Student: The target is the flagellar protein FliL: MSETTLPKNTKRRAKWVWILLILIAAGAGGGFYGWKYYQHQESLAESKPVPPPMPVFMPLDTFTVNLISDGEDADRVLYIGLTLRLPDEATRKRMNDYLPEMRSRLLMLLSRQHAATLASEHGKTQLMTDIKAVLMPPIAPGQPKQIVSDVLFTAFILR

The starting nanobody, numbered sequentially along its chain, is: QVQLVETGGGLVQAGGSLRLSCAASGRSISSYAIAWFRQAPGTEREFVALIAWQGRTKYADSVKGRFVISRDNDKNMAYLQMNSLKSEDTAIYYCGALLGFSLDGPYDPDDVDYWGQGTQVTVSS

Folding the sequences together gives this model.
Amino acid sequence: MSETTLPKNTKRRAKWVWILLILIAAGAGGGFYGWKYYQHQESLAESKPVPPPMPVFMPLDTFTVNLISDGEDADRVLYIGLTLRLPDEATRKRMNDYLPEMRSRLLMLLSRQHAATLASEHGKTQLMTDIKAVLMPPIAPGQPKQIVSDVLFTAFILR
Amino acid sequence: QVQLVETGGGLVQAGGSLRLSCAASGRSISSYAIAWFRQAPGTEREFVALIAWQGRTKYADSVKGRFVISRDNDKNMAYLQMNSLKSEDTAIYYCGALLGFSLDGPYDPDDVDYWGQGTQVTVSS
């Protein structure tokens, strides 16, 4: 199949074809990702699987931390309460057995926060992500990671 | 700054239902907890319900099981569905936005950062 023409009409048609192909590829990529996501959810349901384990909740004692003052000596204190959603009881027991390390990781993270950032939606969402991240590393080499499914605030007060 | 406007109040028979709306403007409510308070004549503002930005809820004992708080951040709205209304539910209902919250303690009206103007709910026998 040889190339047929190079006229300006071909370039103009090729321009519109390229634009359509880019849009189709972007739509197909987004549609494929969304279809794969839906198919993942549907295949879990259609495969008649064992229902997912009931989520396990782990409430933590509250934290009171002094936040970093970026301004002129504004001392802000964060009073924060967390409940962790965990995938299974084994994870909860492991985290509870090593609660001082879990709390130490959280205190270090919270102490680096800025009050202005935490007042925003983005800052709260980022804090949730960071909480999951600092709790995830194994307690010791060869031990499992601590997967935290969700972080639920039970208190969040900036004073 | 957040501006809040309540709508949906009115007169309803005991046992009836009413849905209050809280429309926010100025800023998105996605980073605020939204609470409803009420005030009957001669009383202090009383906590009714709260919904945190993550969707966790808290209700006063007097309204548990009858009232449902919800939010729609895309529309910048919060709602209070009031079912099985009683004459003691008669009050001016206020919507409030809070930068902070606690699910474990009672709420003081002073904890609210922004208030709406209120809407009257009257439950007739």

Tutor: All structures and binding effects discussed here come from prediction, not measurement.

Student: What do phenylalanine in place of the binder's Trp53 and tyrosine in place of its Ser102 do to target engagement?

Tutor: They are predicted to weaken it. In the parent sequence, Trp53 in CDR2 rests against FliL's Lys124, Phe153 and Phe156, while Ser102 in CDR3 grazes its Thr154, Ala155 and Ile157. The variant cannot be placed reliably, and neither replacement can be blamed alone.

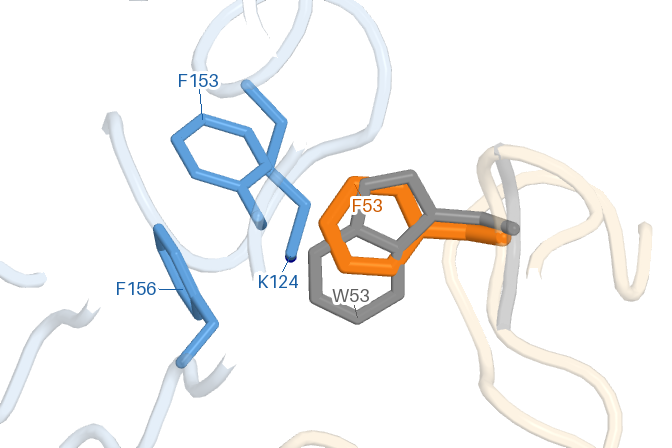
Phenylalanine in place of Trp53 beside Lys124, Phe153 and Phe156, with the old side chain gray, the new one orange and target residues blue. These views use one predicted model apiece and draw its polar contacts as dashes; the text counts only contacts that most of the models share.

Student: Does tyrosine in place of both Trp53 and CDR3's Leu99 compromise binding?

Tutor: Yes, the predictions say it does. Leu99 only brushes the target's Ala119, Lys124 and Phe156, and the variant's position is uncertain. A smaller ring at 53 or extra bulk at 99 could be responsible.

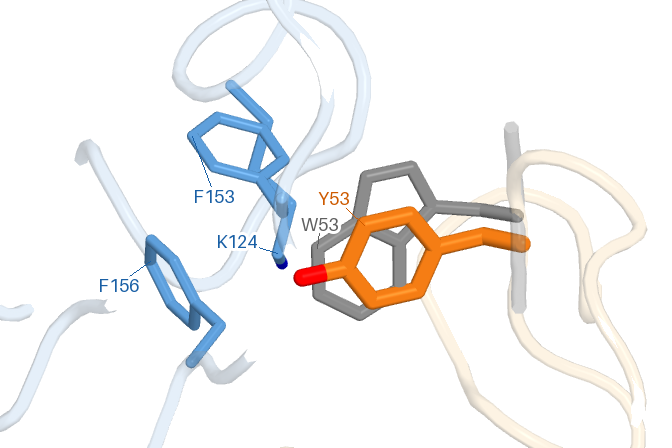
Tyrosine in place of Trp53, with the target's Lys124, Phe153 and Phe156.

Student: Is aspartate in place of Leu103 harmful or helpful to the complex?

Tutor: Very harmful, as modelled. This CDR3 leucine lies against FliL's Thr154, and their backbones share a hydrogen bond. No dependable arrangement emerges with aspartate, perhaps because a charge is costly to shield from water beside that strand.

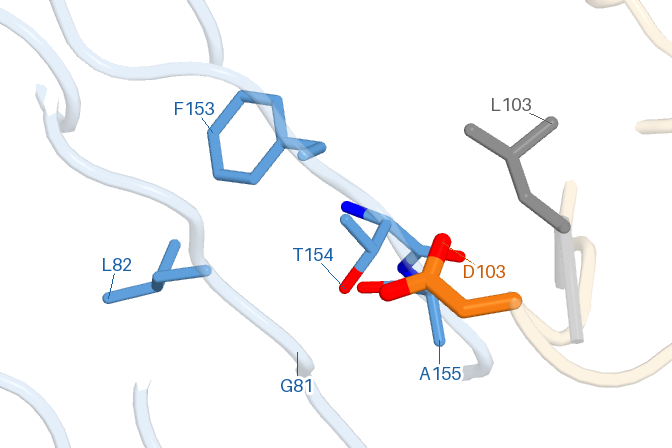
Aspartate in place of Leu103, laid onto the parent's pose near the target's Phe153, Thr154 and Ala155.

Student: Does the nanobody bind better with aspartate in place of Ser31?

Tutor: No, it is expected to bind worse. Ser31, in CDR1, sits against the target's Glu121. The variant's placement is unreliable, but repulsion between neighboring acids is a plausible cause.

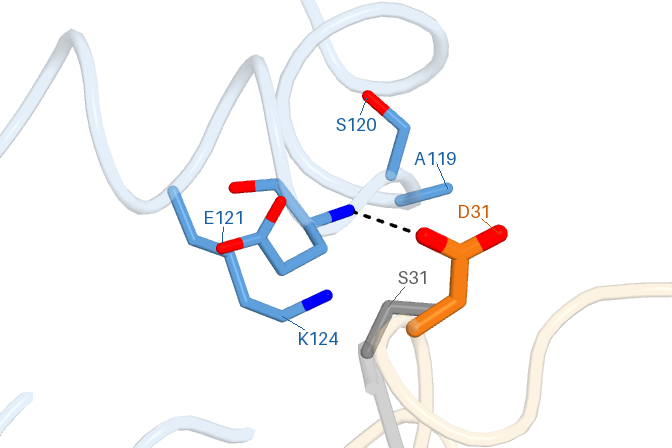
Aspartate in place of Ser31, with the target's Ala119, Ser120, Glu121 and Lys124.

Student: With arginine in place of Gly100, does it attach better than before?

Tutor: No, less well in the model. This CDR3 glycine skims FliL's Phe156 and Ile157. A long, charged side chain may fit poorly beside those hydrophobic residues, though there is no trustworthy structure to show it.

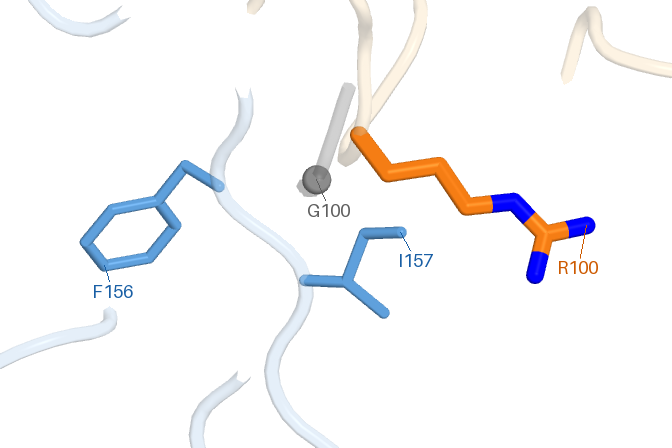
Arginine in place of Gly100, with the target's Phe156 and Ile157.

Student: What follows for engagement from histidine in place of Ser31?

Tutor: Essentially no predicted change. Histidine keeps the contact with the target's Glu121 and adds a hydrogen bond to it, while the binder's Ser30 stops nestling against that glutamate. Gain and loss may cancel, and the parent sequence stays.

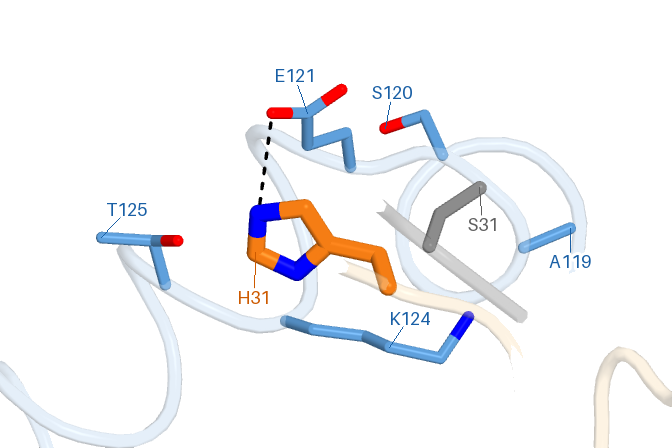
Histidine in place of Ser31, with the target's Ser120, Glu121 and Lys124.

Student: Does valine in place of Trp53 compromise binding?

Tutor: Yes, severely, by prediction. The variant finds no convincing position. Valine is probably too small to span FliL's Lys124, Phe153 and Phe156 as tryptophan's broad ring system does.

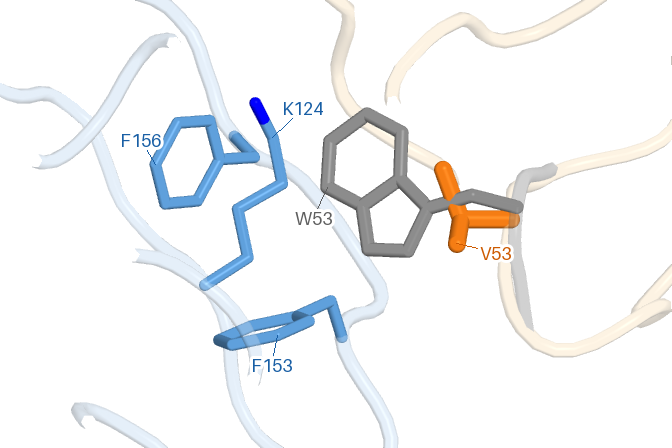
Valine in place of Trp53, laid onto the parent's pose by the target's Lys124, Phe153 and Phe156.

Student: Is asparagine in place of Gly100 harmful or helpful?

Tutor: Helpful in the model, so this becomes the parent sequence. Where glycine made only glancing contact, asparagine settles against the target's Ile157 and hydrogen-bonds to the backbone of Leu158. A compact, neutral amide seems to suit a spot that arginine does not. Meanwhile, the binder's Trp53 trades Phe156 for Met128, and its Ser30 loses close packing with Glu121.

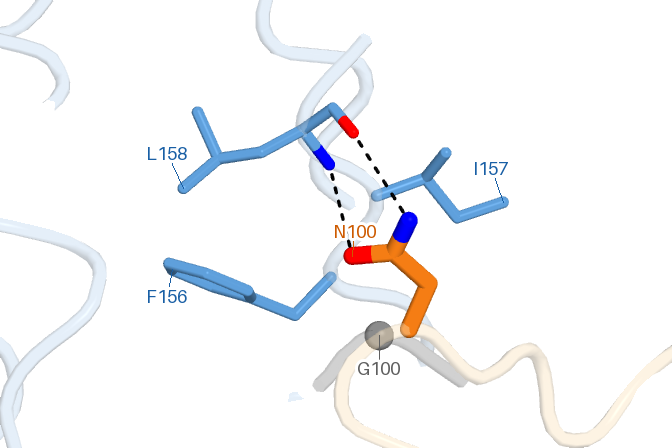
Asparagine in place of Gly100, with the target's Phe156, Ile157 and Leu158.

Student: On this parent, is binding better with aspartate in place of Ser31?

Tutor: No, it is computed to be worse. Aspartate adds contact with FliL's Ser120 and a hydrogen bond to the Glu121 backbone, and the binder's Gln54 reaches Leu152. But the new negative charge lies close to Glu121's own, which probably outweighs those gains.

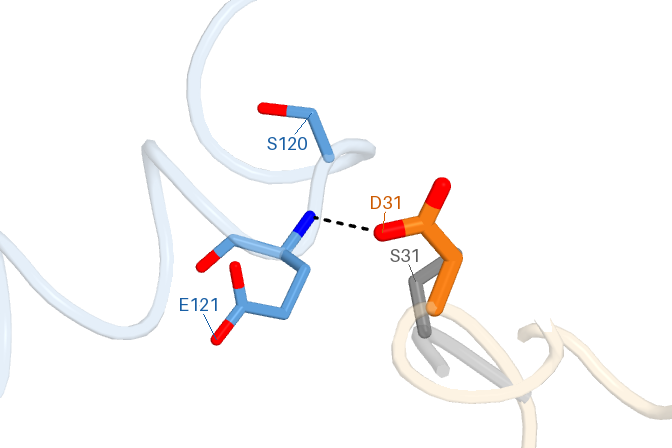
Aspartate in place of Ser31, with the target's Ser120 and Glu121.

Student: Does the nanobody attach better with phenylalanine in place of Gln54?

Tutor: No, it is predicted to attach far less well. This CDR2 glutamine hydrogen-bonds to the target's backbone at Val151 and Phe153, and leans on Phe153. A phenyl ring cannot supply such bonds, which may be why no reliable complex emerges.

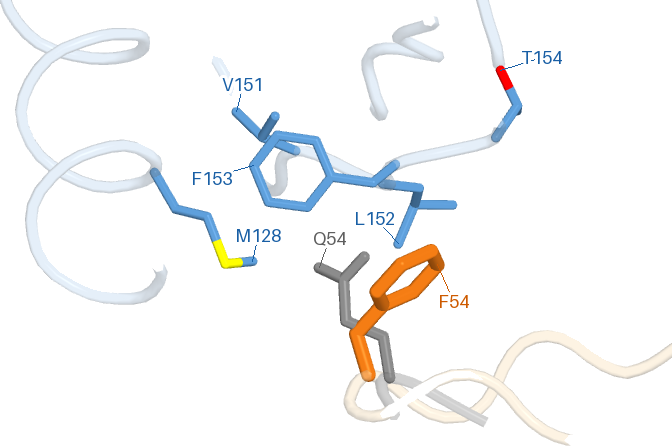
Phenylalanine in place of Gln54, with the target's Val151, Leu152 and Phe153.

Student: How does asparagine in place of Ser102 affect engagement?

Tutor: It is expected to strengthen it, and is carried forward. Serine's faint contacts along FliL's strand give way to firm contact with Ala155. No new hydrogen bond appears, so the slightly larger side chain may simply fit more snugly.

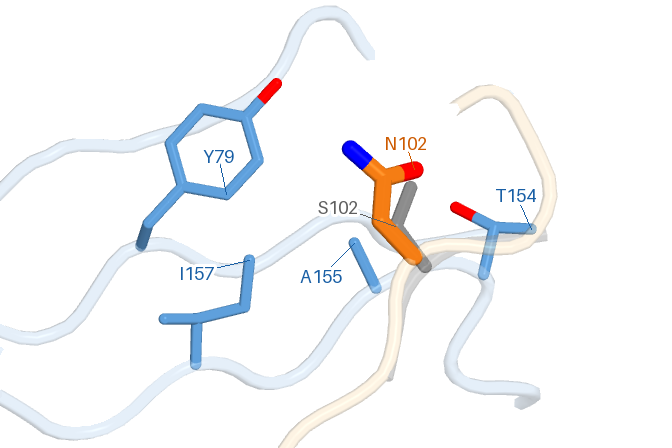
Asparagine in place of Ser102, with the target's Tyr79, Thr154, Ala155 and Ile157.

Student: Does aspartate in place of Ser31 compromise binding relative to this parent?

Tutor: Yes, as modelled. Aspartate meets the target's Ser120 and bonds to the Glu121 backbone, but serine's snug contact with Glu121 goes, as does the hydrogen bond from the binder's Ser30. The acid seems to unsettle its neighbor too.

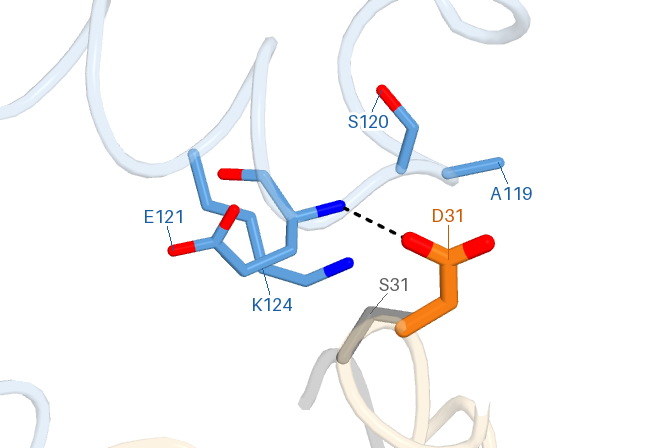
Aspartate in place of Ser31, with the target's Ala119, Ser120, Glu121 and Lys124.

Student: Are isoleucine in place of Leu99 and glutamine in place of Leu103 harmful or helpful together?

Tutor: Very harmful, the predictions say. Position 99 still touches FliL only lightly, and glutamine preserves both the backbone bond and the contact with Thr154. Elsewhere, the binder's Trp53 loses Met128 and its Phe101 no longer presses against Phe156. Those hydrophobic losses may explain the drop, but cannot be assigned to either replacement.

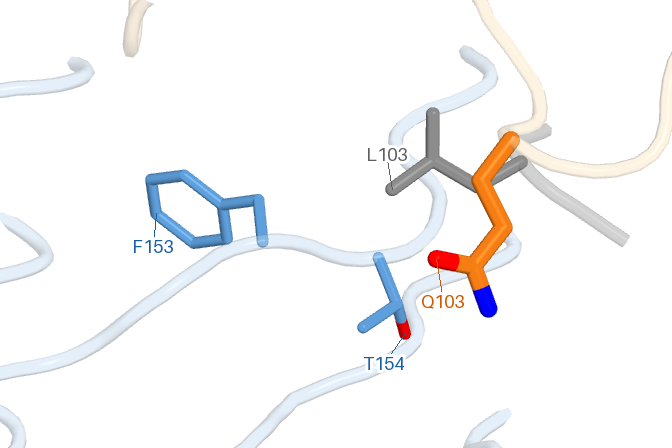
Glutamine in place of Leu103, with the target's Phe153 and Thr154.

Student: Is binding better with tyrosine in place of Phe101 and asparagine in place of Asp104, both in CDR3?

Tutor: Yes, it is computed to be better, and both join the parent sequence. Phenylalanine lies along the target's Phe153 through Phe156. Tyrosine keeps only Phe156 of that packing, along with their backbone pairing, but hydrogen-bonds to the Phe153 backbone, presumably through its hydroxyl. The binder's Ser31 gains contact with Ser120 and a bond to the Ala119 backbone, and its Leu99 also meets Ala119. Position 104 has no stable contact before or after, yet removing its charge could matter, so credit stays with the pair.

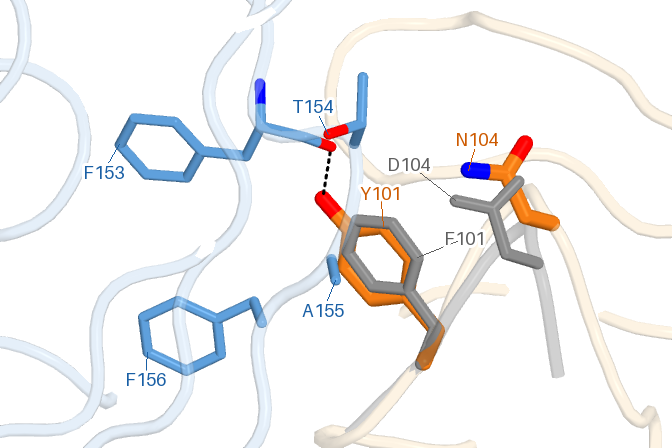
Tyrosine in place of Phe101 and asparagine in place of Asp104, with the target's Phe153 through Phe156.

Student: Does this parent attach better with aspartate in place of Ser31?

Tutor: No, far less well in the model. Aspartate keeps FliL's Ser120 and bonds to the Glu121 backbone, but gives up serine's bond to Ala119 and its packing with Glu121. Serine may now have more to lose.

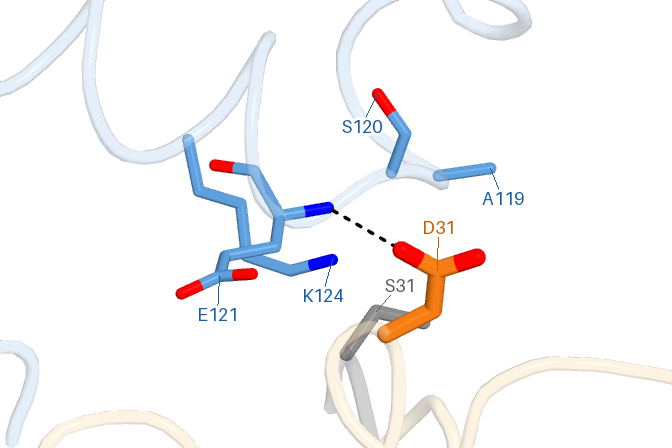
Aspartate in place of Ser31, with the target's Ala119, Ser120, Glu121 and Lys124.

Student: What does leucine in place of Arg56, in CDR2, mean for engagement?

Tutor: Stronger predicted engagement, so it is kept. Arginine only grazes the target's Leu152, whereas leucine brushes Phe153 and Thr154 as well, and the binder's Tyr101 gains contact with Ala155. An uncharged side chain may suit this largely hydrophobic stretch, though such light contacts explain little.

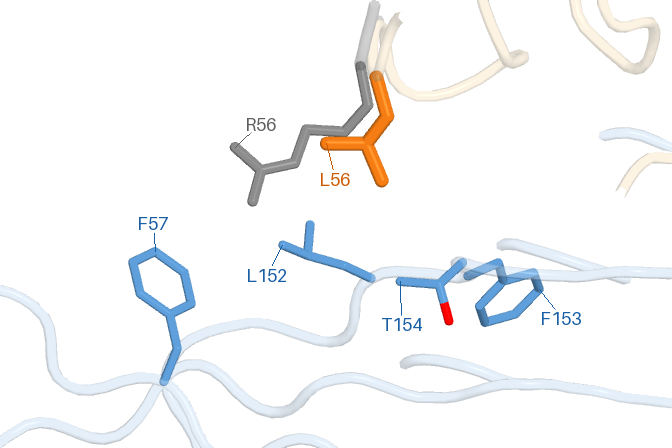
Leucine in place of Arg56, with the target's Phe57, Leu152, Phe153 and Thr154.

Student: With that leucine present, does aspartate in place of Ser31 compromise binding?

Tutor: Yes, it is expected to. Aspartate again bonds to FliL's Glu121 backbone while losing the Ala119 bond and the packing with Glu121, and the binder's Leu99 also parts from Ala119. An acid appears to sit poorly here on every parent tried.

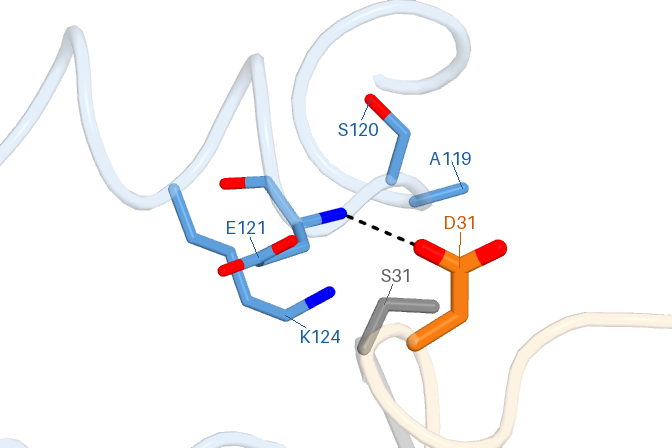
Aspartate in place of Ser31, with the target's Ala119, Ser120, Glu121 and Lys124.

Student: Which design comes out best overall?

Tutor: The one carrying Leu56, Asn100, Tyr101, Asn102 and Asn104, with a confidently modelled interface and far better predicted binding than the start: QVQLVETGGGLVQAGGSLRLSCAASGRSISSYAIAWFRQAPGTEREFVALIAWQGLTKYADSVKGRFVISRDNDKNMAYLQMNSLKSEDTAIYYCGALLNYNLNGPYDPDDVDYWGQGTQVTVSS

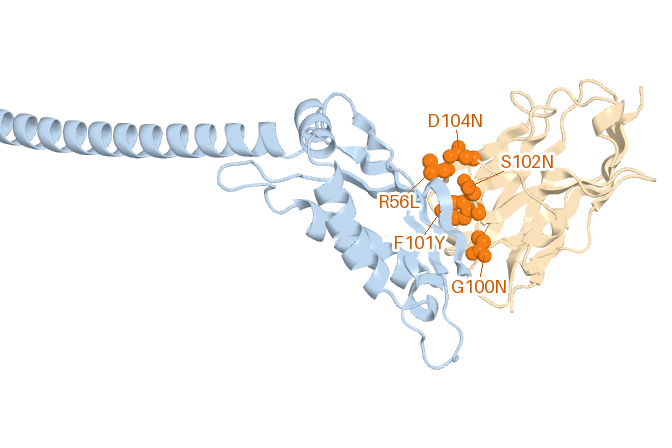
The whole final complex, with the target pale blue, the binder pale orange and side chains that differ from the start as orange spheres.

Student: So what does FliL want from a binder?

Tutor: The predictions favor hydrogen bonds to its exposed strand backbone, from Val151 to Leu158. On the binder, Gln54 and Asn100 supply neutral amides for this, while Tyr101 and Leu103 pair backbone to backbone. Tyr101 adds an aromatic ring with a hydroxyl, Asn102 a compact fit against the target's Ala155, and Leu56 an uncharged edge.

They also favor a large aromatic at binder position 53, where tryptophan bridges FliL's Phe153 and the helical Glu121, Lys124 and Met128. Along that helix, the binder's small, polar Ser30 and Ser31 and its Leu99 cover Ala119 to Glu121, with histidine tolerated at 31 in the starting design.

They disfavor aspartate at 31 or 103, arginine at 100, a small side chain at 53, and phenylalanine in place of the hydrogen-bonding Gln54.